Shaping a minibinder against RNA 2',3'-cyclic phosphodiesterase

The starting design is a 72-residue, three-helix minibinder that lies mostly across the strands of its target, an RNA 2',3'-cyclic phosphodiesterase from Mycoplasmatota.

Target: MRLFIGVELAEDVKSILENYQNTLKQESYRGNYSRKENLHLTLFFIGETSADDLSLWEGIISDVAKRTSTFALELAGVNSFVRNRRHIVYVEVKKHKELLNLWDTLIKEINKRGINSQVGEYTSHITLAREAEFNKSFDEIKKGFVNLKLTSPVQDIILFESTRINGVLTYLPLKKEKLKLGE

Starting design: MSEVYKELRDLVDEMLDASPPDPEDRRNTIKQAFRELRRIERENGSEEAKEAAKEMLAYLRELMQELEEAEQ

Here is the predicted structure of the unmutated complex.
Amino acid sequence: MRLFIGVELAEDVKSILENYQNTLKQESYRGNYSRKENLHLTLFFIGETSADDLSLWEGIISDVAKRTSTFALELAGVNSFVRNRRHIVYVEVKKHKELLNLWDTLIKEINKRGINSQVGEYTSHITLAREAEFNKSFDEIKKGFVNLKLTSPVQDIILFESTRINGVLTYLPLKKEKLKLGE
Amino acid sequence: MSEVYKELRDLVDEMLDASPPDPEDRRNTIKQAFRELRRIERENGSEEAKEAAKEMLAYLRELMQELEEAEQ
């Protein structure tokens, strides 16, 4: 089973991001746009995992949740990573101390279990589309998204399974661990 | 496209979702994906999986080349 750890977005935030995708589609002649249901923020990619190791990962996110208070993500503008005129389009997430603390706590709990996780600095993002090609420069397109400030509460850390159900890519929340209430 | 190829593409996309969006971190993530796909290619007995892994390795080579060009 293929696993990753992440956070979900509020439903109203996902609706707003779907509208961002619709605006981008009007400027594009091709692209693979993420389903609204799949919009998320990834904290850590686990990969192919035995079902026997599920309890290990559930224990990791449980211990992270006990040490982390709730906070809000601040979403900013839209940007892209460009390859041969094909874009991976994403929403920028502000690098606030609460998000960095959540990630750092996660890495520490992973390392405590002897799982060697050699990761660099964490900079989070929310993918909107892959393989996107546009009718005009992306520098022009992204100007329509400047100063878009949007917040989404982070109330849980989630262990997701990535799987296809009837051919549809689905991210199943196998376990949600509630963060501490603030303060 | 085969179902195996779709699963390998999902794997790579999810690795990239976990990677910071800057070129150096993207490059390192693609190198990790190369290693994982080569392992799958060697270890999987199915001809469908071997063909899918070869297609994905070709895709990753294109991604790496485009990253190098974008930095120039």

Helix 1 presents acidic side chains to target Arg2, Arg130 and Arg164 and rests on target Phe45. The following loop meets target Tyr90 and Thr123, while helices 2 and 3 cover the area around target Phe81 and Arg83.

All structures and effects here come from comparing computed predictions, not from measurement. Each mutant is built on the best design so far, the incumbent, and judged against it. Swaps are always in the binder.

1. S19G changes a loop serine that grazes target Thr123 and His125, and L63F a helix 3 leucine resting on target Arg83. With both in place, the binder is predicted to underperform the incumbent. The new residues keep those contacts, but binder Pro21 leaves target Tyr90 and binder Leu67 leaves target Phe81. A looser loop or a bulkier ring may unsettle its neighbors.

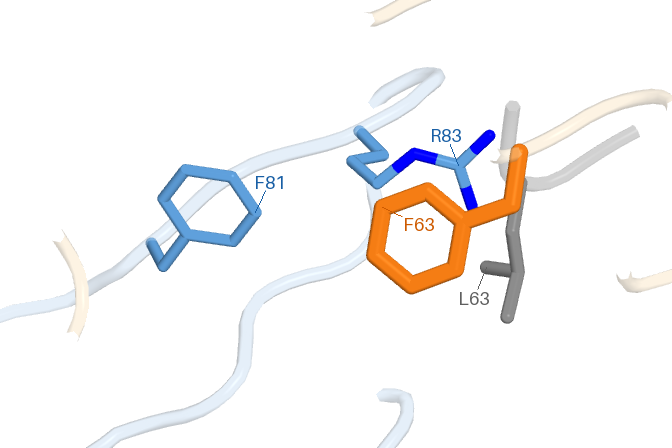
L63F beside target Phe81 and Arg83, with the old side chain gray, the new one orange and target residues blue. Here and below, any dashes link polar atoms that lie close in one sampled model; some don't hold up in repeat predictions, and the text doesn't count them.

2. M15K replaces a helix 1 methionine lying on target Phe45, and R26P a helix 2 arginine lying on target Phe81. Here's what the pair does to this binder: it lowers predicted affinity. Lys15 still meets target Phe45, but Pro26 has no lasting contact and the binder shifts. Proline may distort the helix, and lysine's charge may suit an aromatic patch poorly.

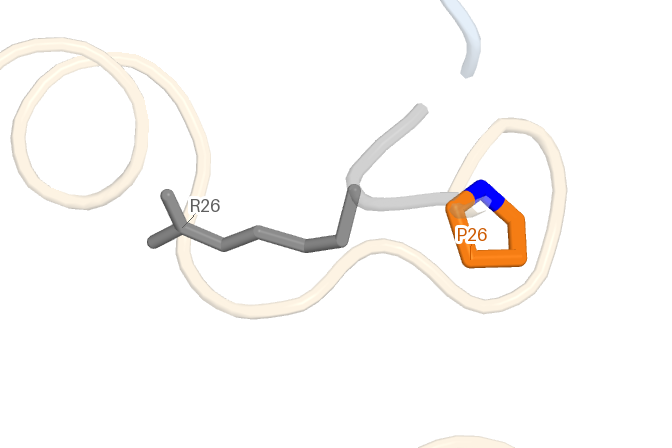
R26P, with the old binder laid onto the new pose and no target residue near enough to draw.

3. L16F alters a helix 1 leucine that brushes target Ile88 and His125, and D22T a loop aspartate with no regular partner. The swaps are expected to improve binding, and this mutant becomes the incumbent. Phe16 and Thr22 only skim the target, but binder Pro23 now leans on target Phe81, and binder Glu66 gains a salt bridge to target Arg86. The benefit may therefore be indirect.

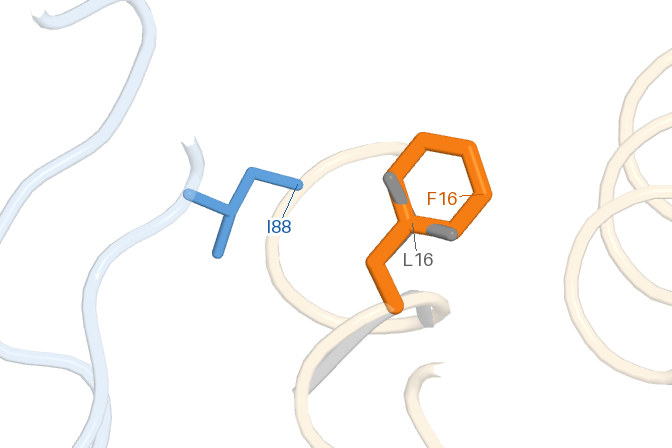
L16F beside target Ile88.

4. In helix 1, R9H replaces an arginine salt-bridged to target Glu131, and A18Q an alanine set against target Phe45. Note: the pair is expected to weaken the complex greatly. No reliable placement emerges for the binder. Glutamine may be too large for the site, and histidine is a poor stand-in for arginine's charge.

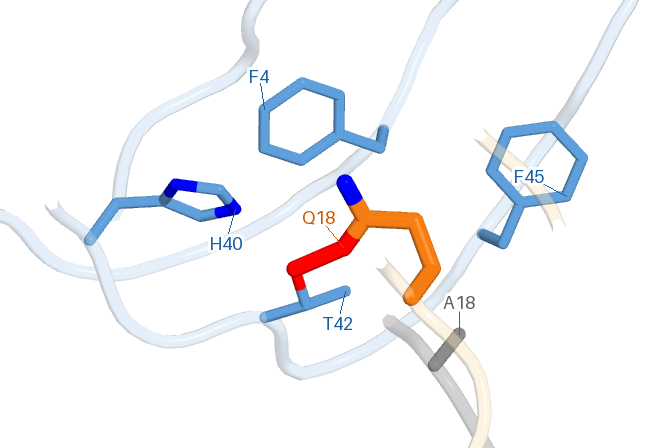
A18Q among target Phe4, His40, Thr42 and Phe45.

5. D17H changes a helix 1 aspartate that hydrogen-bonds to target Thr127 and pairs with target Arg130; E36Y changes a helix 2 glutamate that just reaches target Glu48. The substitutions sharply reduce predicted affinity. The binding geometry becomes uncertain, and losing the aspartate's polar contacts seems the likelier cause.

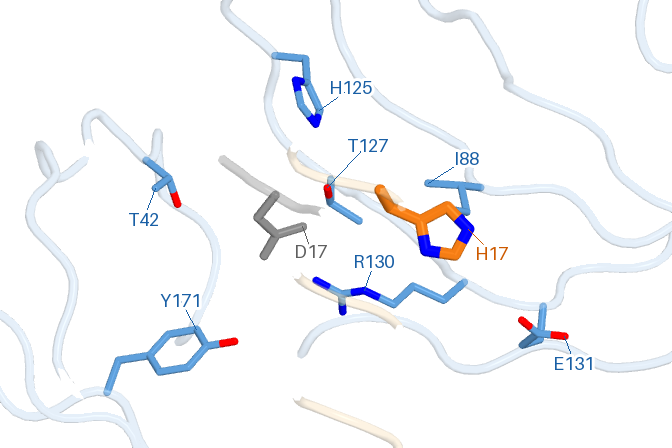
D17H laid onto the earlier pose, near target His125, Thr127 and Arg130.

6. D17N puts an amide in place of the acid facing target Thr127 and Arg130, while R26G removes the side chain on target Phe81. With these in place, the binder is predicted to underperform the incumbent. Asn17 hydrogen-bonds to both partners but forms no salt bridge. Binder Gly26 and Pro23 lose their hold on target Phe81, and binder Glu66 loses its salt bridges, so both charge pairing and packing may contribute.

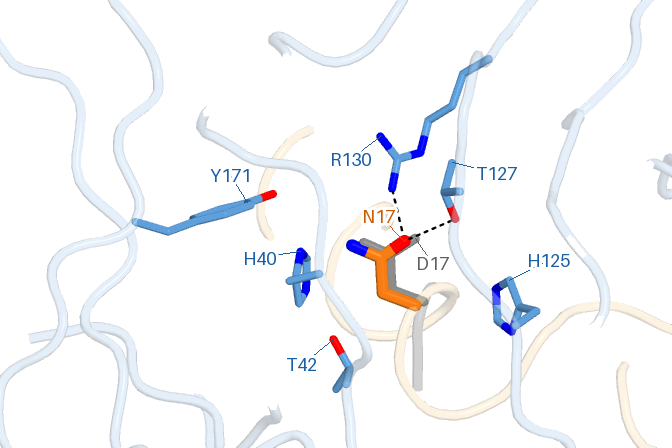
D17N near target Thr127, Arg130 and Tyr171.

7. D17R reverses the charge facing target Thr127 and Arg130, and R35K changes a helix 2 arginine that grazes target Gln118. Here's what the swaps do: they lower predicted affinity steeply. The binder has no trustworthy pose, plausibly because Arg17 crowds and repels target Arg130.

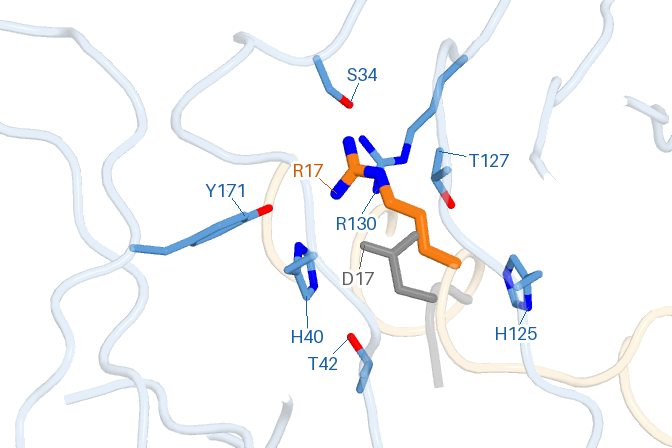
D17R laid onto the earlier pose, near target His40, Thr127 and Arg130.

8. E14A trims a helix 1 glutamate that pairs with target Arg2, hydrogen-bonds to target Ser162 and rests on target Phe45. E66S shortens a helix 3 glutamate bonded to target Arg83, Asn84 and Arg86. Together they are expected to weaken binding severely. Some packing survives, but all those polar bonds vanish, as does binder Asp10's bridge to target Arg2. A new backbone hydrogen bond between binder Glu7 and that arginine apparently cannot compensate.

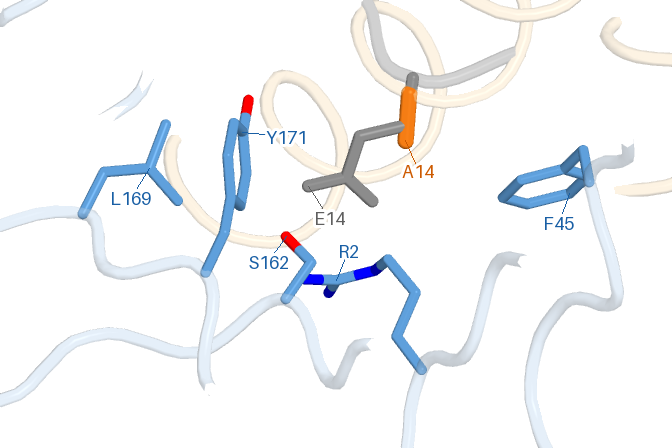
E14A beside target Arg2, Phe45 and Ser162.

9. D13E and D17Y alter the two helix 1 aspartates that pair with target Arg130. Note: this mutant is expected to form a far weaker complex. Its contacts cannot be assigned with confidence. Glutamate keeps its charge, so suspicion falls mainly on the bulky, neutral tyrosine.

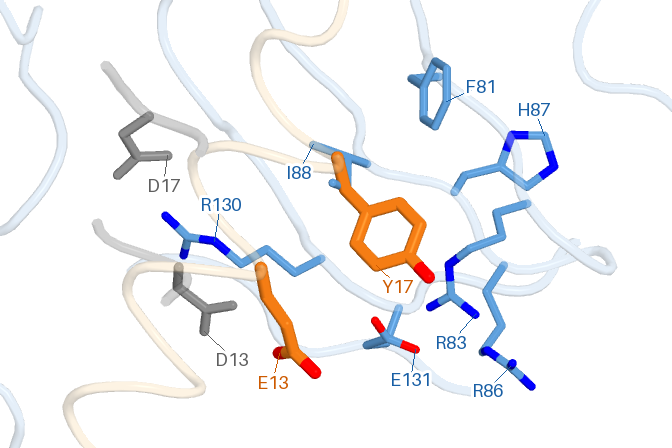
D17Y and D13E laid onto the earlier pose, with target Ile88, Arg130 and Glu131.

10. E14M replaces the partner of target Arg2 and Ser162, and A18F enlarges the alanine on target Phe45. The substitutions greatly reduce computed affinity. No dependable pose is found. A nearby aromatic ring might seem to invite hydrophobic residues, but methionine gives up a salt bridge and phenylalanine probably lacks room.

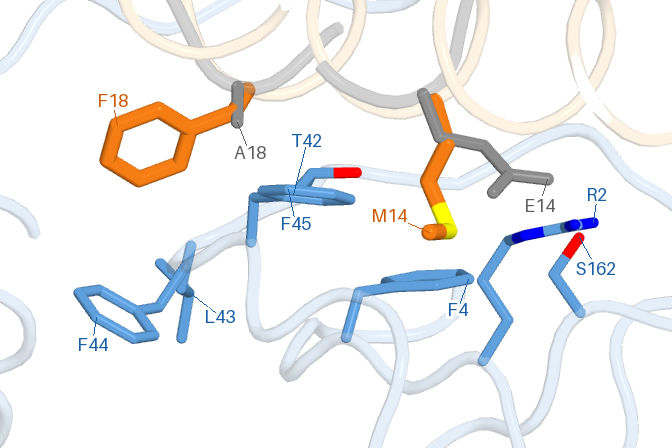
E14M and A18F near target Arg2, Phe45 and Ser162.

11. P21A changes the loop proline lying on target Tyr90 and His125, and E36H the glutamate that brushes target Glu48. With both in place, the binder is predicted to fall far behind the incumbent. Ala21 moves to target Phe81, binder Pro23 loses that ring, and His36 finds no stable partner. Alanine may be too small to fill the proline's place.

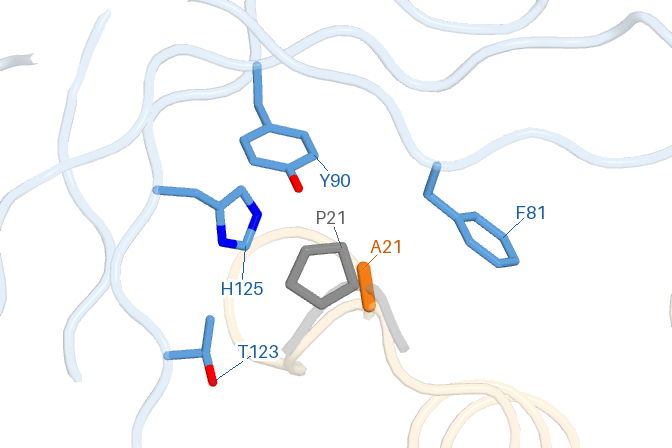
P21A among target Phe81, Tyr90 and His125.

12. D13R and D17S replace both acids on target Arg130, the second also bonded to target Thr127. Here's what they do: they cut predicted affinity drastically. The binder's position is left unresolved, probably because a positive charge and a short neutral group cannot hold an arginine as two carboxylates do.

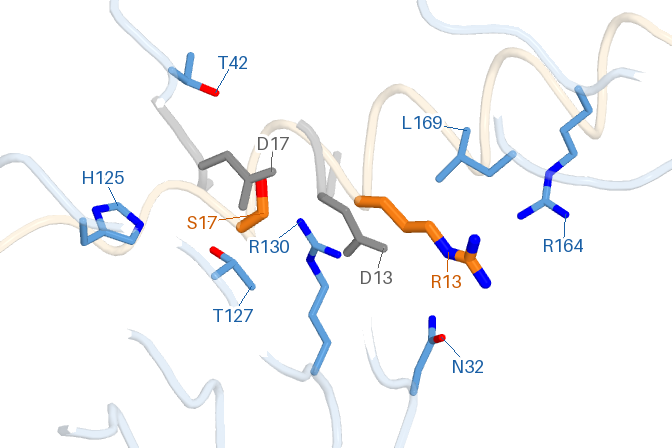
D17S and D13R laid onto the earlier pose, with target Thr127, Arg130 and Arg164.

13. P21I swaps the proline on target Tyr90 and His125, and Y59K a helix 3 tyrosine hydrogen-bonded to target Glu131. The pair is expected to weaken binding greatly. Ile21 preserves the packing, but Lys59 disengages, and binder Arg9 loses its bridge to target Glu131 and sits near the like charge of target Arg164. This points toward Y59K without isolating it.

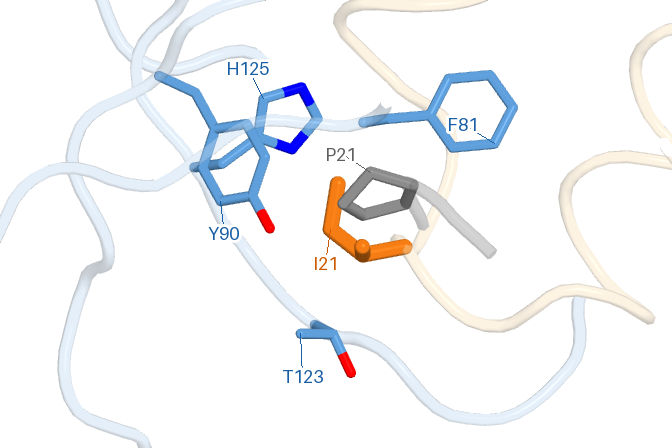
P21I among target Tyr90, Thr123 and His125.

14. P23F replaces a helix 2 proline on target Phe81, and E66Y the glutamate bonded to target Arg83, Asn84 and Arg86. Note: these swaps are expected to weaken the complex severely. Phe23 keeps the ring contact, while Tyr66 lies against target Val82 and Arg83 and hydrogen-bonds to the valine's backbone. That seems a poor trade for the salt bridges.

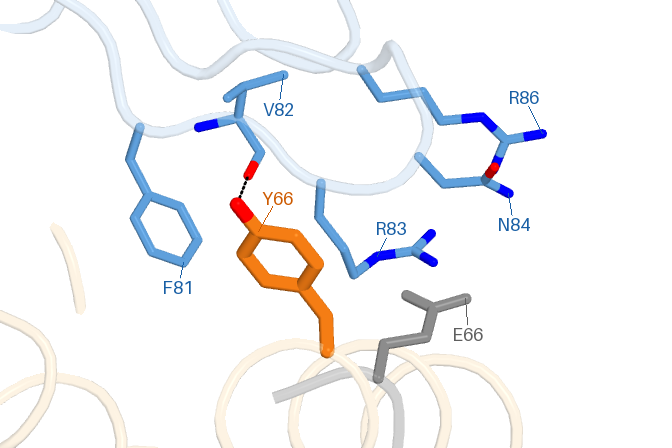
E66Y beside target Val82, Arg83, Asn84 and Arg86.

15. R26M changes the arginine on target Phe81, and L63M the leucine on target Arg83. The substitutions enhance predicted affinity, making this mutant the incumbent. Met63 holds the leucine's contact, and Met26 spans target Phe81 and Ile88. A flexible nonpolar chain likely suits that hydrophobic patch better than arginine, though either swap could contribute.

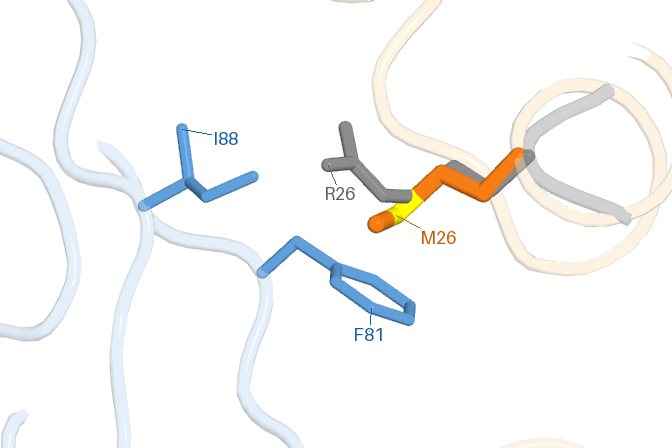
R26M beside target Phe81 and Ile88.

16. K6D reverses the charge of a helix 1 lysine that skims target Arg164, and P21I again replaces the proline on target Tyr90 and His125. With these in place, the binder is predicted to roughly match the incumbent, which stays. Asp6 settles against target Arg164, and Ile21 adds target Phe81 to the proline's contacts. Isoleucine thus appears tolerable, adding to the case against Y59K in mutant 13.

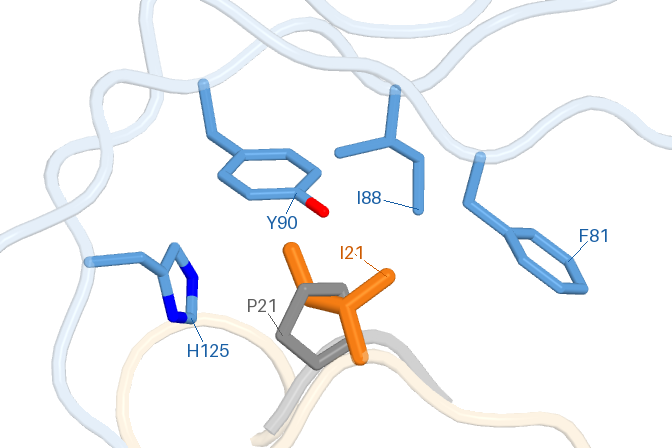
P21I among target Phe81, Ile88, Tyr90 and His125.

The best design is mutant 15, which carries L16F, D22T, R26M and L63M and is predicted to bind far better than the start.

Final design: MSEVYKELRDLVDEMFDASPPTPEDMRNTIKQAFRELRRIERENGSEEAKEAAKEMLAYLREMMQELEEAEQ

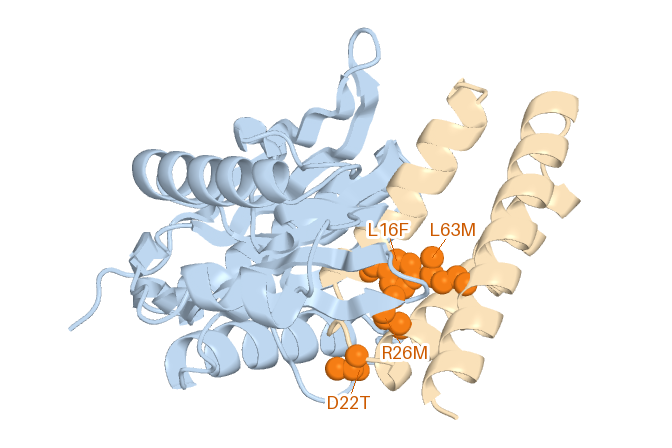
The final complex, with the target pale blue, the binder pale orange and the side chains changed from the start as orange spheres.

The predictions favor a binder that answers this target's arginines with acids: Asp10 for target Arg2 and Arg164, Glu14 for target Arg2, Asp13 and Asp17 for target Arg130, and Glu66 for target Arg83. Binder Arg9 and Tyr59 supply polar partners for target Glu131.

For packing, they favor a small residue at binder position 18 against target Phe45, proline or perhaps isoleucine at 21 against target Tyr90 and His125, and a long nonpolar chain at 26 across target Phe81 and Ile88. Binder Met26 is favored together with Met63, and Phe16 together with Thr22.

They disfavor neutralizing or reversing the interface acids, adding bulk at binder position 18, shrinking 21, placing proline or glycine at 26, and putting lysine at 59. Because every mutant carries two swaps, each single-position preference remains an inference.